An antibody Fv against Pyrococcus horikoshii PH0637

The binder covers a patch of helices and loops on the UPF0111 protein PH0637, a surface rich in acidic and polar side chains. All structures and binding effects here are computed predictions and may be mistaken.

Target: MIKMQVWKKLFAKSPFKPLIRHAEVVVQTVETLEKALDSWARGDYENMKEYAKKVDDLEDIADKIKSELRDSITSKLLMPVQRTDILEYLHMQDKIADAAEDTAKWLLIKRNLDSIPNDIKDIILKMGKESIKAAKLVYEAIKQLDNVLESGFAEKEIKKEYKIIKQIEEVESKIDGLDSKLMEIVFTSELDWKDGLYILNIARTLSNISDKAKDTAERIRVLMNK

Starting binder: VH: QVQLVQSGAEVKKPGASVKVSCETSGYTFTRYGISWVRQAPGHGLEWMGWISAYNGRTNYAQKLQGRVTMTTDTSTSTAYMELRSLRSDDTAVYYCARTSYEGNKYVRFDYWGQGTLVTVSS VL: DIQMTQSPSSVSASVGDRVTITCRASQGISSYLAWFQHKPGKAPKLLIYKASTLESGVPSRFSGSGSGTDFTLTISSLQPEDFATYYCQQYNTFPYTFGQGTRLEIK

This is the structural model for those sequences.
Amino acid sequence: MIKMQVWKKLFAKSPFKPLIRHAEVVVQTVETLEKALDSWARGDYENMKEYAKKVDDLEDIADKIKSELRDSITSKLLMPVQRTDILEYLHMQDKIADAAEDTAKWLLIKRNLDSIPNDIKDIILKMGKESIKAAKLVYEAIKQLDNVLESGFAEKEIKKEYKIIKQIEEVESKIDGLDSKLMEIVFTSELDWKDGLYILNIARTLSNISDKAKDTAERIRVLMNK
Amino acid sequence: QVQLVQSGAEVKKPGASVKVSCETSGYTFTRYGISWVRQAPGHGLEWMGWISAYNGRTNYAQKLQGRVTMTTDTSTSTAYMELRSLRSDDTAVYYCARTSYEGNKYVRFDYWGQGTLVTVSS
Amino acid sequence: DIQMTQSPSSVSASVGDRVTITCRASQGISSYLAWFQHKPGKAPKLLIYKASTLESGVPSRFSGSGSGTDFTLTISSLQPEDFATYYCQQYNTFPYTFGQGTRLEIK
Repeated sequence: MIKMQVWKKLFAKSPFKPLIRHAEVVVQTVETLEKALDSWARGDYENMKEYAKKVDDLEDIADKIKSELRDSITSKLLMPVQRTDILEYLHMQDKIADAAEDTAKWLLIKRNLDSIPNDIKDIILKMGKESIKAAKLVYEAIKQLDNVLESGFAEKEIKKEYKIIKQIEEVESKIDGLDSKLMEIVFTSELDWKDGLYILNIARTLSNISDKAKDTAERIRVLMNK
Repeated sequence: QVQLVQSGAEVKKPGASVKVSCETSGYTFTRYGISWVRQAPGHGLEWMGWISAYNGRTNYAQKLQGRVTMTTDTSTSTAYMELRSLRSDDTAVYYCARTSYEGNKYVRFDYWGQGTLVTVSS
Repeated sequence: DIQMTQSPSSVSASVGDRVTITCRASQGISSYLAWFQHKPGKAPKLLIYKASTLESGVPSRFSGSGSGTDFTLTISSLQPEDFATYYCQQYNTFPYTFGQGTRLEIK
């Protein structure tokens, strides 16, 4: 408590506010990807293409925010938190948006989806929904880290943080289960080999979203320890 | 209020063609597909193919590939099925059915036409 | 093409009986299975879709179960209007194939 009040007086604002701003754009990126996935599953190539373009634009915005933050951070601005820890967190959080853009690029490759079974489309859509949940939990986690700092590292606020981190791990585990189910269907069905590669690459990029969300959650633990 | 009304019964000779119409009403035609299903006397239901009213894409049963053409006319909300080079074993009742199209998680044949008897005899 | 195999080919039963019809897919179709009732001179009628979801207006004595490759239609208490031929259909992968049918007759 006293430590926090002295910190606020010495520094104009929380070192986590810029990371929260970046996380908002990352969430928007993944939410837009879900709209692209919905259009993709319906076979609406034109709307899917529009949403995929928006994913690319939002990822560019996230990358620009990252570059601005990296340029503005100096050694004397983040006394209670090391600059390298902030930059490593920012790097991991930005990779969530990168993975979303990778998914969007794969969606654009195939115009006609009649050869893709409905059960495969369902699993891909579920993976997308869980990926949004993971990104939103990352946003909640960085916001809660700000609360931990404001409280002077109160045990109650730390406990809330670990709960959010656990939820991110549970979502990542669920996506791993969906990916395993999808892999089994692809390799045990009469699906054309090119369609199989296409689907498995989409699944891999969706899994990367949750993997990077989990990696970002681990960086929150580092940020919280000091 | 959803309705599918098919053209009348037809009698054809082997080698001829038949074109069955399916006029729809009570829903937005371009948001759904139309499947064609037939039943020969003494036999079960056979899926013939599907057409999207949204973009005109088709998928035909392999048995009928090369002999069947499915089309739509969005100005009249009507689907058509043409079967060429008719044989006696094409004698059947032909049905059109509304189906969900492209990216649908639930494809239901929820509304059916009344059926069109096509008889092929020499 | 996914082959759909129904069992039995026919069933003789009385009003009030419980009847079970099975359907097996040649490969996994998840829950993308529908059941239809077909009476002579009528169009087929959708009873159940997505393996277990009852179509609006269909009596609750009809139920469906299963996923993957093995599926079941159950009529809990037969009524006079239930004597018909029943078909399963997969709609996971084109072509959307039907089973060969099960004829339900009065004993």

HC and LC mark the binder's heavy and light chains, each numbered sequentially. The template is the best design so far.

Q: HC K105 rests on target L125, while HC E102, G103 and N104 graze the surface around target A41. Is HC E102T/G103P/N104G/K105T worth making?

A: Probably: a gain is predicted, and this becomes the template. The new residues make at most faint contact, but the binder shifts and LC S30 gains a hydrogen bond to target D119. Proline and glycine may reshape the loop.

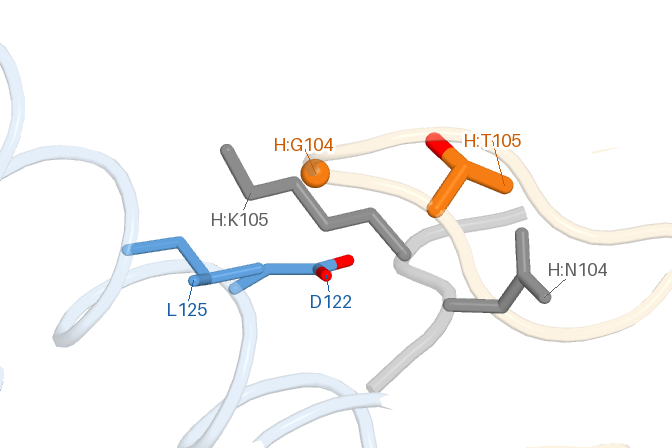
HC N104G/K105T near target D122 and L125, with the old binder overlaid on the new pose (old side chains gray, new orange, target blue). Dashes in these pictures mark polar contacts in a single prediction; the discussion ignores those that don't recur across predictions.

Q: HC Y101 lies against target R42, HC T102 is free, and HC T105 grazes target D122. Which binds more strongly, HC Y101W/T102L/T105D or the template?

A: Neither, as modelled, so the template stays. Tryptophan also lies against target R42, suggesting that either ring serves. The other two make no lasting contact.

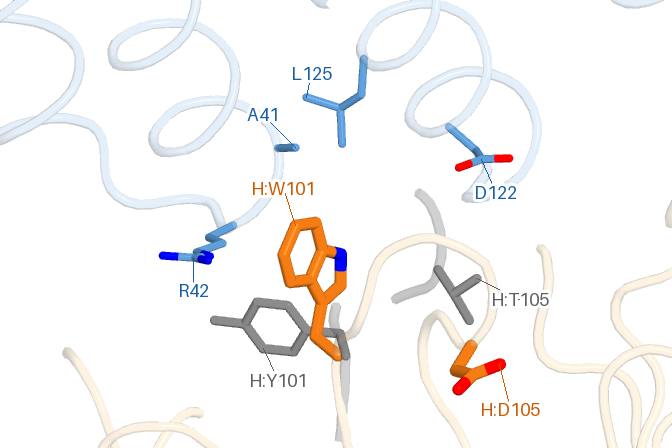
HC Y101W/T105D with target R42 and D122.

Q: LC N92 hydrogen-bonds to target N118 and D119. HC T58 grazes target D114, HC G104 grazes target D122 and L125, and HC Y106 is free. Does HC T58Y/G104N/Y106V with LC N92Y undermine the template?

A: Yes, predicted binding falls sharply. HC V106 reaches target N118, but LC Y92 loses asparagine's side-chain bonds to the target backbone, and LC S30 leaves target D119. A small amide probably fits better, though four swaps share the blame.

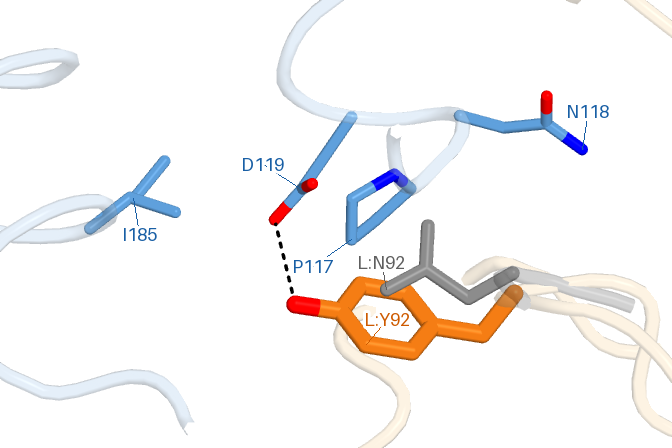
LC N92Y with target P117, N118 and D119.

Q: LC F94 covers target D114. Would LC F94W with HC T102L/T105D leave binding unaffected?

A: No, a large drop is predicted. Tryptophan adds a hydrogen bond to the backbone of target D114, but LC S30 loses its bond to target D119 and LC Y32 its packing against target D122. The HC pair was tolerated earlier, so the bulkier ring is the suspect.

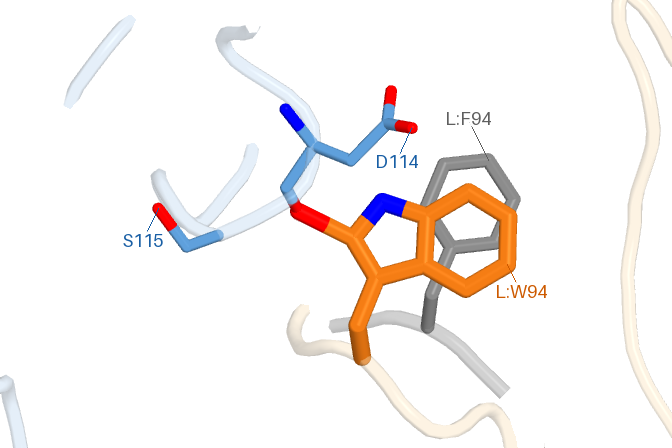
LC F94W with target D114 and S115.

Q: HC G33 has no lasting target contact. Is HC G33Y/T102L/T105D worthwhile?

A: Probably not; binding is predicted to fall. Tyrosine only brushes target D114, and leucine meets target R42. Despite other HC gains, LC S30, Y32 and F94 each lose a contact, so the added bulk may unseat the LC.

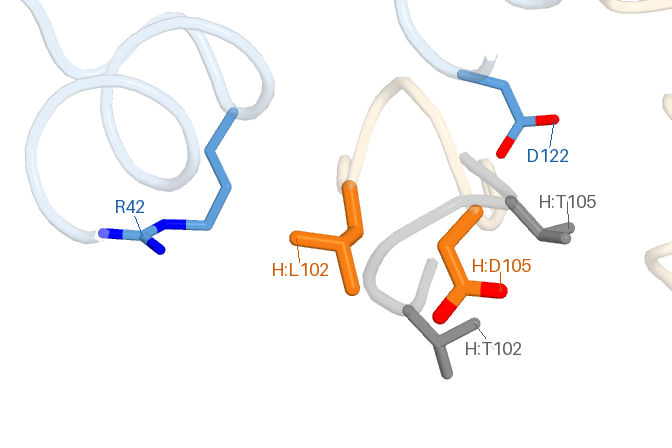
HC T102L/T105D with target R42 and D122.

Q: HC Y106 has no steady partner on the target. How does HC T102L/T105D/Y106W rank against the template?

A: They look equivalent in predicted binding, and the template stays. Tryptophan settles against target A41, R42 and N118 and hydrogen-bonds to target D122. Why these contacts bring no gain is unclear.

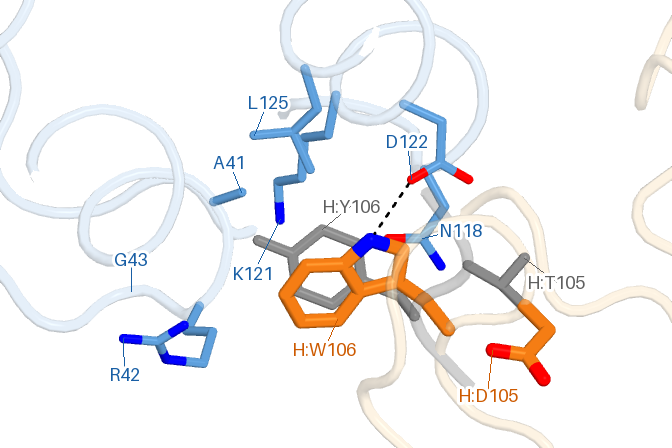
HC T105D/Y106W with target A41, R42, N118 and D122.

Q: LC A34 makes no lasting target contact. Does LC A34N with HC T102L/T105D/Y106W undermine the template?

A: No, it builds slightly on predicted binding, and all four swaps carry forward. HC W106 lies against target A41, N118 and K121 and bonds to target D122. Only LC A34N separates this from the previous trial. The asparagine has no target partner, so it may help indirectly by supporting the loops.

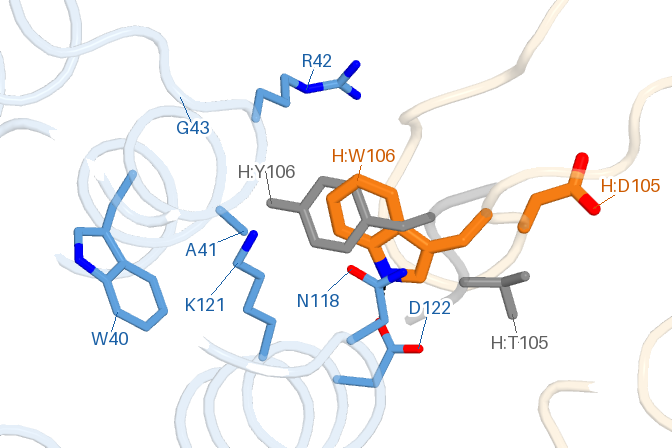
HC T105D/Y106W with target A41, N118, K121 and D122.

Q: LC S30 hydrogen-bonds to target D119, while LC N34 stays off the target. Would LC S30Y/N34A leave binding unchanged?

A: No, predicted binding drops steeply. Tyrosine leans on target D119 and I185, but the hydrogen bond is gone. Serine's short hydroxyl probably suits that carboxylate better, although reverting LC N34 may contribute.

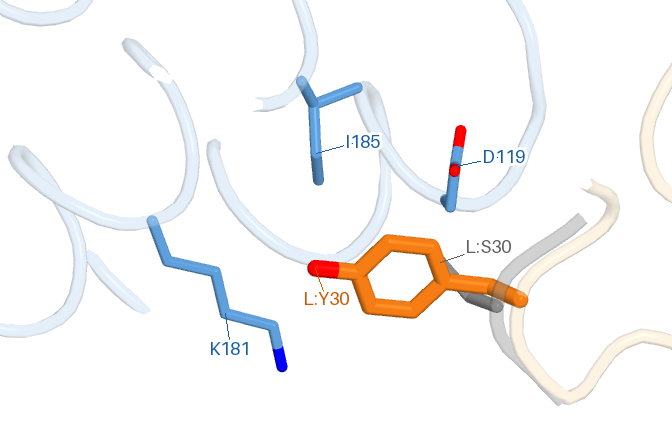
LC S30Y with target D119 and I185.

Q: LC G28 is free and LC F94 rests on target D114. Is LC G28R/F94Y worth it?

A: Not for binding; no change is expected, and neither swap is kept. Tyrosine preserves the packing, and arginine forms a salt bridge with target E184, perhaps too exposed to water to add much.

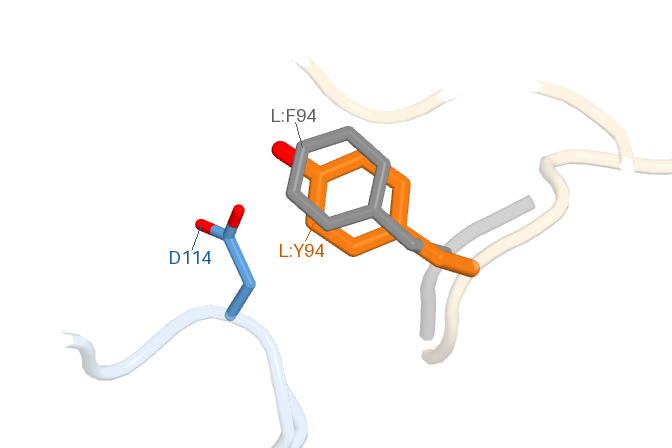
LC F94Y with target D114.

Q: HC R31 sits near the like-charged target R42, and HC P103 nestles against target A41, R42 and L125. Which binds more strongly, the template or HC R31D/P103F with LC N34A?

A: The template, by prediction. The charge repulsion goes, but aspartate finds no partner, and neither HC F103 nor HC Y101 now packs against target R42. That loss may outweigh any relief.

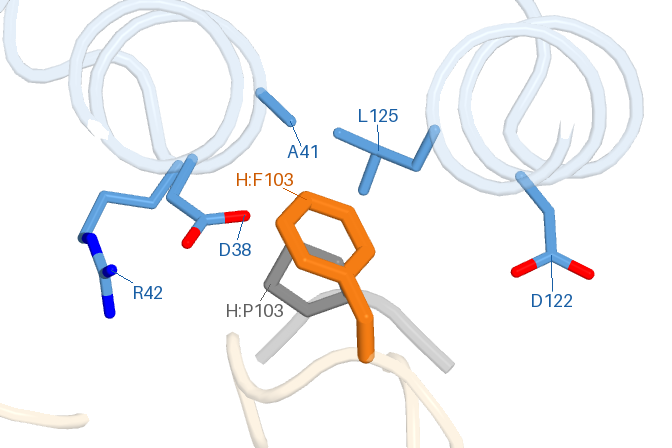
HC P103F with target A41, R42 and L125.

Q: HC V107 brushes target N118, and HC R31 remains near target R42. Does HC R31D/V107E with LC N34A undercut the template?

A: Yes, modelled binding weakens. Glutamate still only brushes target N118, while HC Y101 leaves target R42 and LC Y32 loses its bond to target D122. Extra negative charge may sit poorly by this acidic stretch, but no swap is isolated.

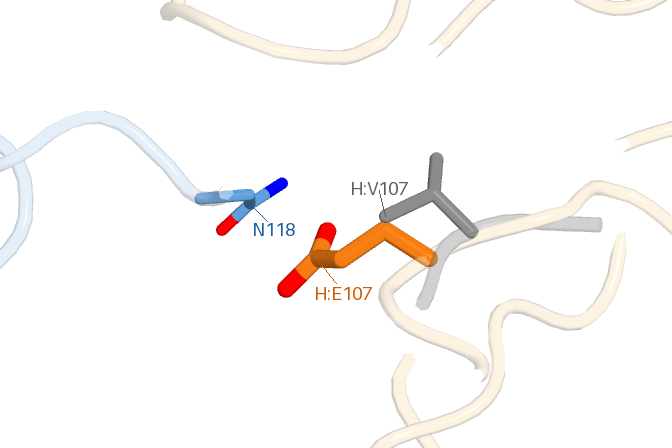
HC V107E with target N118.

Q: LC T93 grazes target P117, LC G28 is free, and LC F94 covers target D114. Is binding indifferent to LC G28R/T93Y/F94Y?

A: No, it is predicted to rise, making this the template. LC Y93 packs against target P117, and LC Y32 regains its packing with target D122. The other two swaps were neutral together, which points to LC T93Y. Its aromatic face likely suits the proline ring.

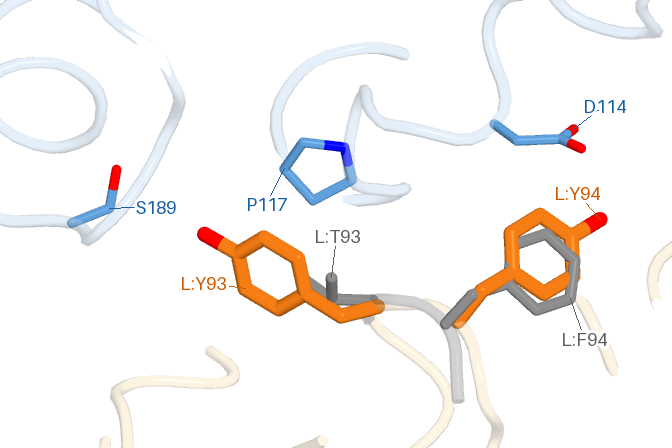
LC T93Y/F94Y with target D114 and P117.

Q: LC Y93 rests on target P117, LC R28 skims target E184 and T188, and HC R31 is now free. Is LC R28S/Y93T with HC R31D worth trying?

A: Probably not; a slight loss is predicted. Threonine hardly reaches target P117 and the other two find no partner, consistent with the ring being useful.

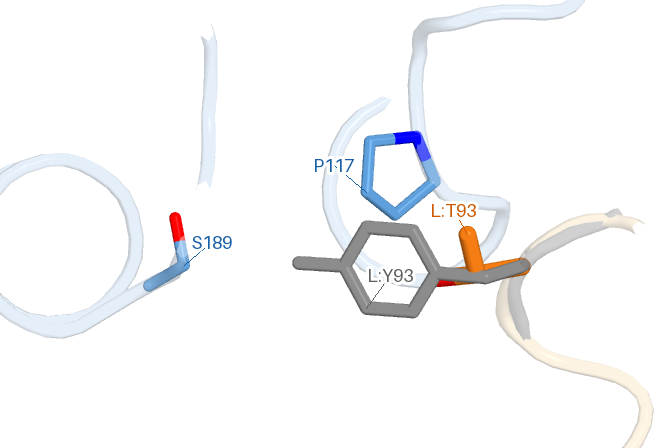
LC Y93T with target P117 and S189.

Q: HC R31, LC S31 and LC N34 all lack lasting target contacts. How does HC R31D with LC S31D/N34A rank against the template?

A: They tie in predicted binding, so the template stays. The replacements also stay off the target, which suggests that LC N34 is dispensable in this setting.

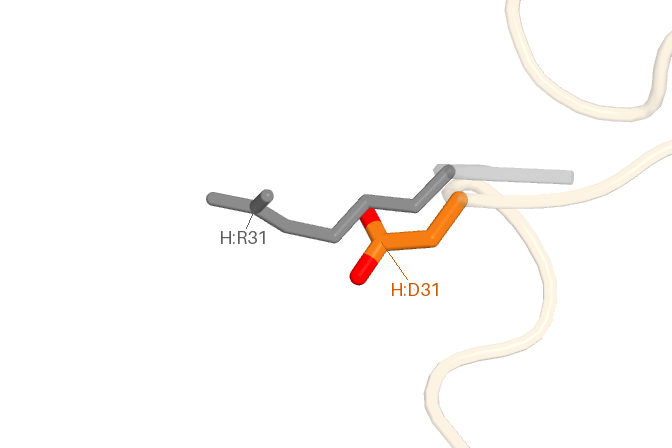
HC R31D, with no target residue near enough to draw.

Q: LC Y93 and Y94 cover target P117 and D114 respectively. Does LC Y93M/Y94G undermine the template?

A: Yes, computed binding declines. Methionine reaches target S115 and P117, but glycine leaves target D114 uncovered, and HC N59 loses its hydrogen bond there. The missing ring at LC 94 is the likelier cause.

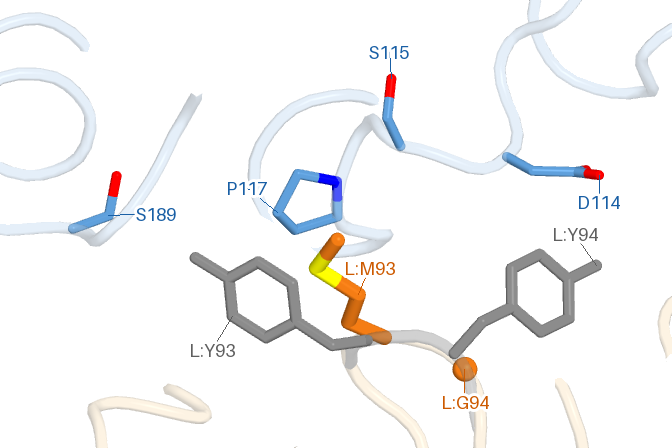
LC Y93M/Y94G with target D114, S115 and P117.

The best design carries HC E102L/G103P/N104G/K105D/Y106W and LC G28R/A34N/T93Y/F94Y. It has a confidently modelled interface and is predicted to bind far better than the start.

Final binder: VH: QVQLVQSGAEVKKPGASVKVSCETSGYTFTRYGISWVRQAPGHGLEWMGWISAYNGRTNYAQKLQGRVTMTTDTSTSTAYMELRSLRSDDTAVYYCARTSYLPGDWVRFDYWGQGTLVTVSS VL: DIQMTQSPSSVSASVGDRVTITCRASQRISSYLNWFQHKPGKAPKLLIYKASTLESGVPSRFSGSGSGTDFTLTISSLQPEDFATYYCQQYNYYPYTFGQGTRLEIK

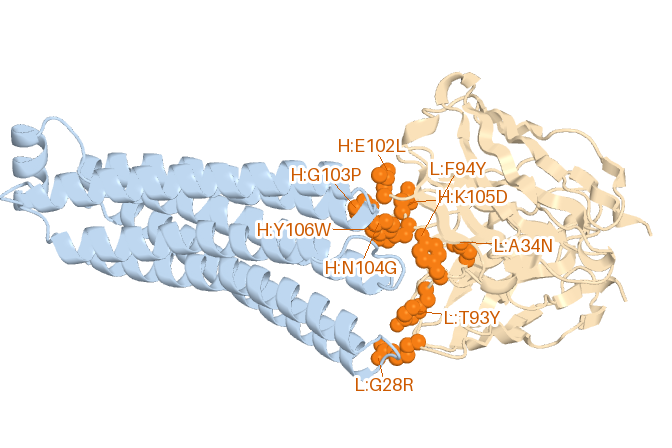
The final complex, with the target pale blue, the binder pale orange and the changed side chains as orange spheres.

What does this target want? The predictions favor small polar side chains, LC S30 and N92, hydrogen-bonding along target N118 and D119. Around them they favor rings: LC Y32 at target D122, LC Y93 on target P117, and phenylalanine or tyrosine at LC 94 on target D114. HC R57 and N59 also hold target D114, HC Y54 bonds to target D44 and N47, and HC P103 and W106 cover the helices, though the tryptophan shows no gain of its own.

The predictions discourage tyrosine at LC 30, LC 92 or HC 33, tryptophan or glycine at LC 94, phenylalanine at HC 103 and glutamate at HC 107, although each comes only alongside other swaps. New contacts appear a poor trade when they cost the LC its hydrogen bonds to target D119.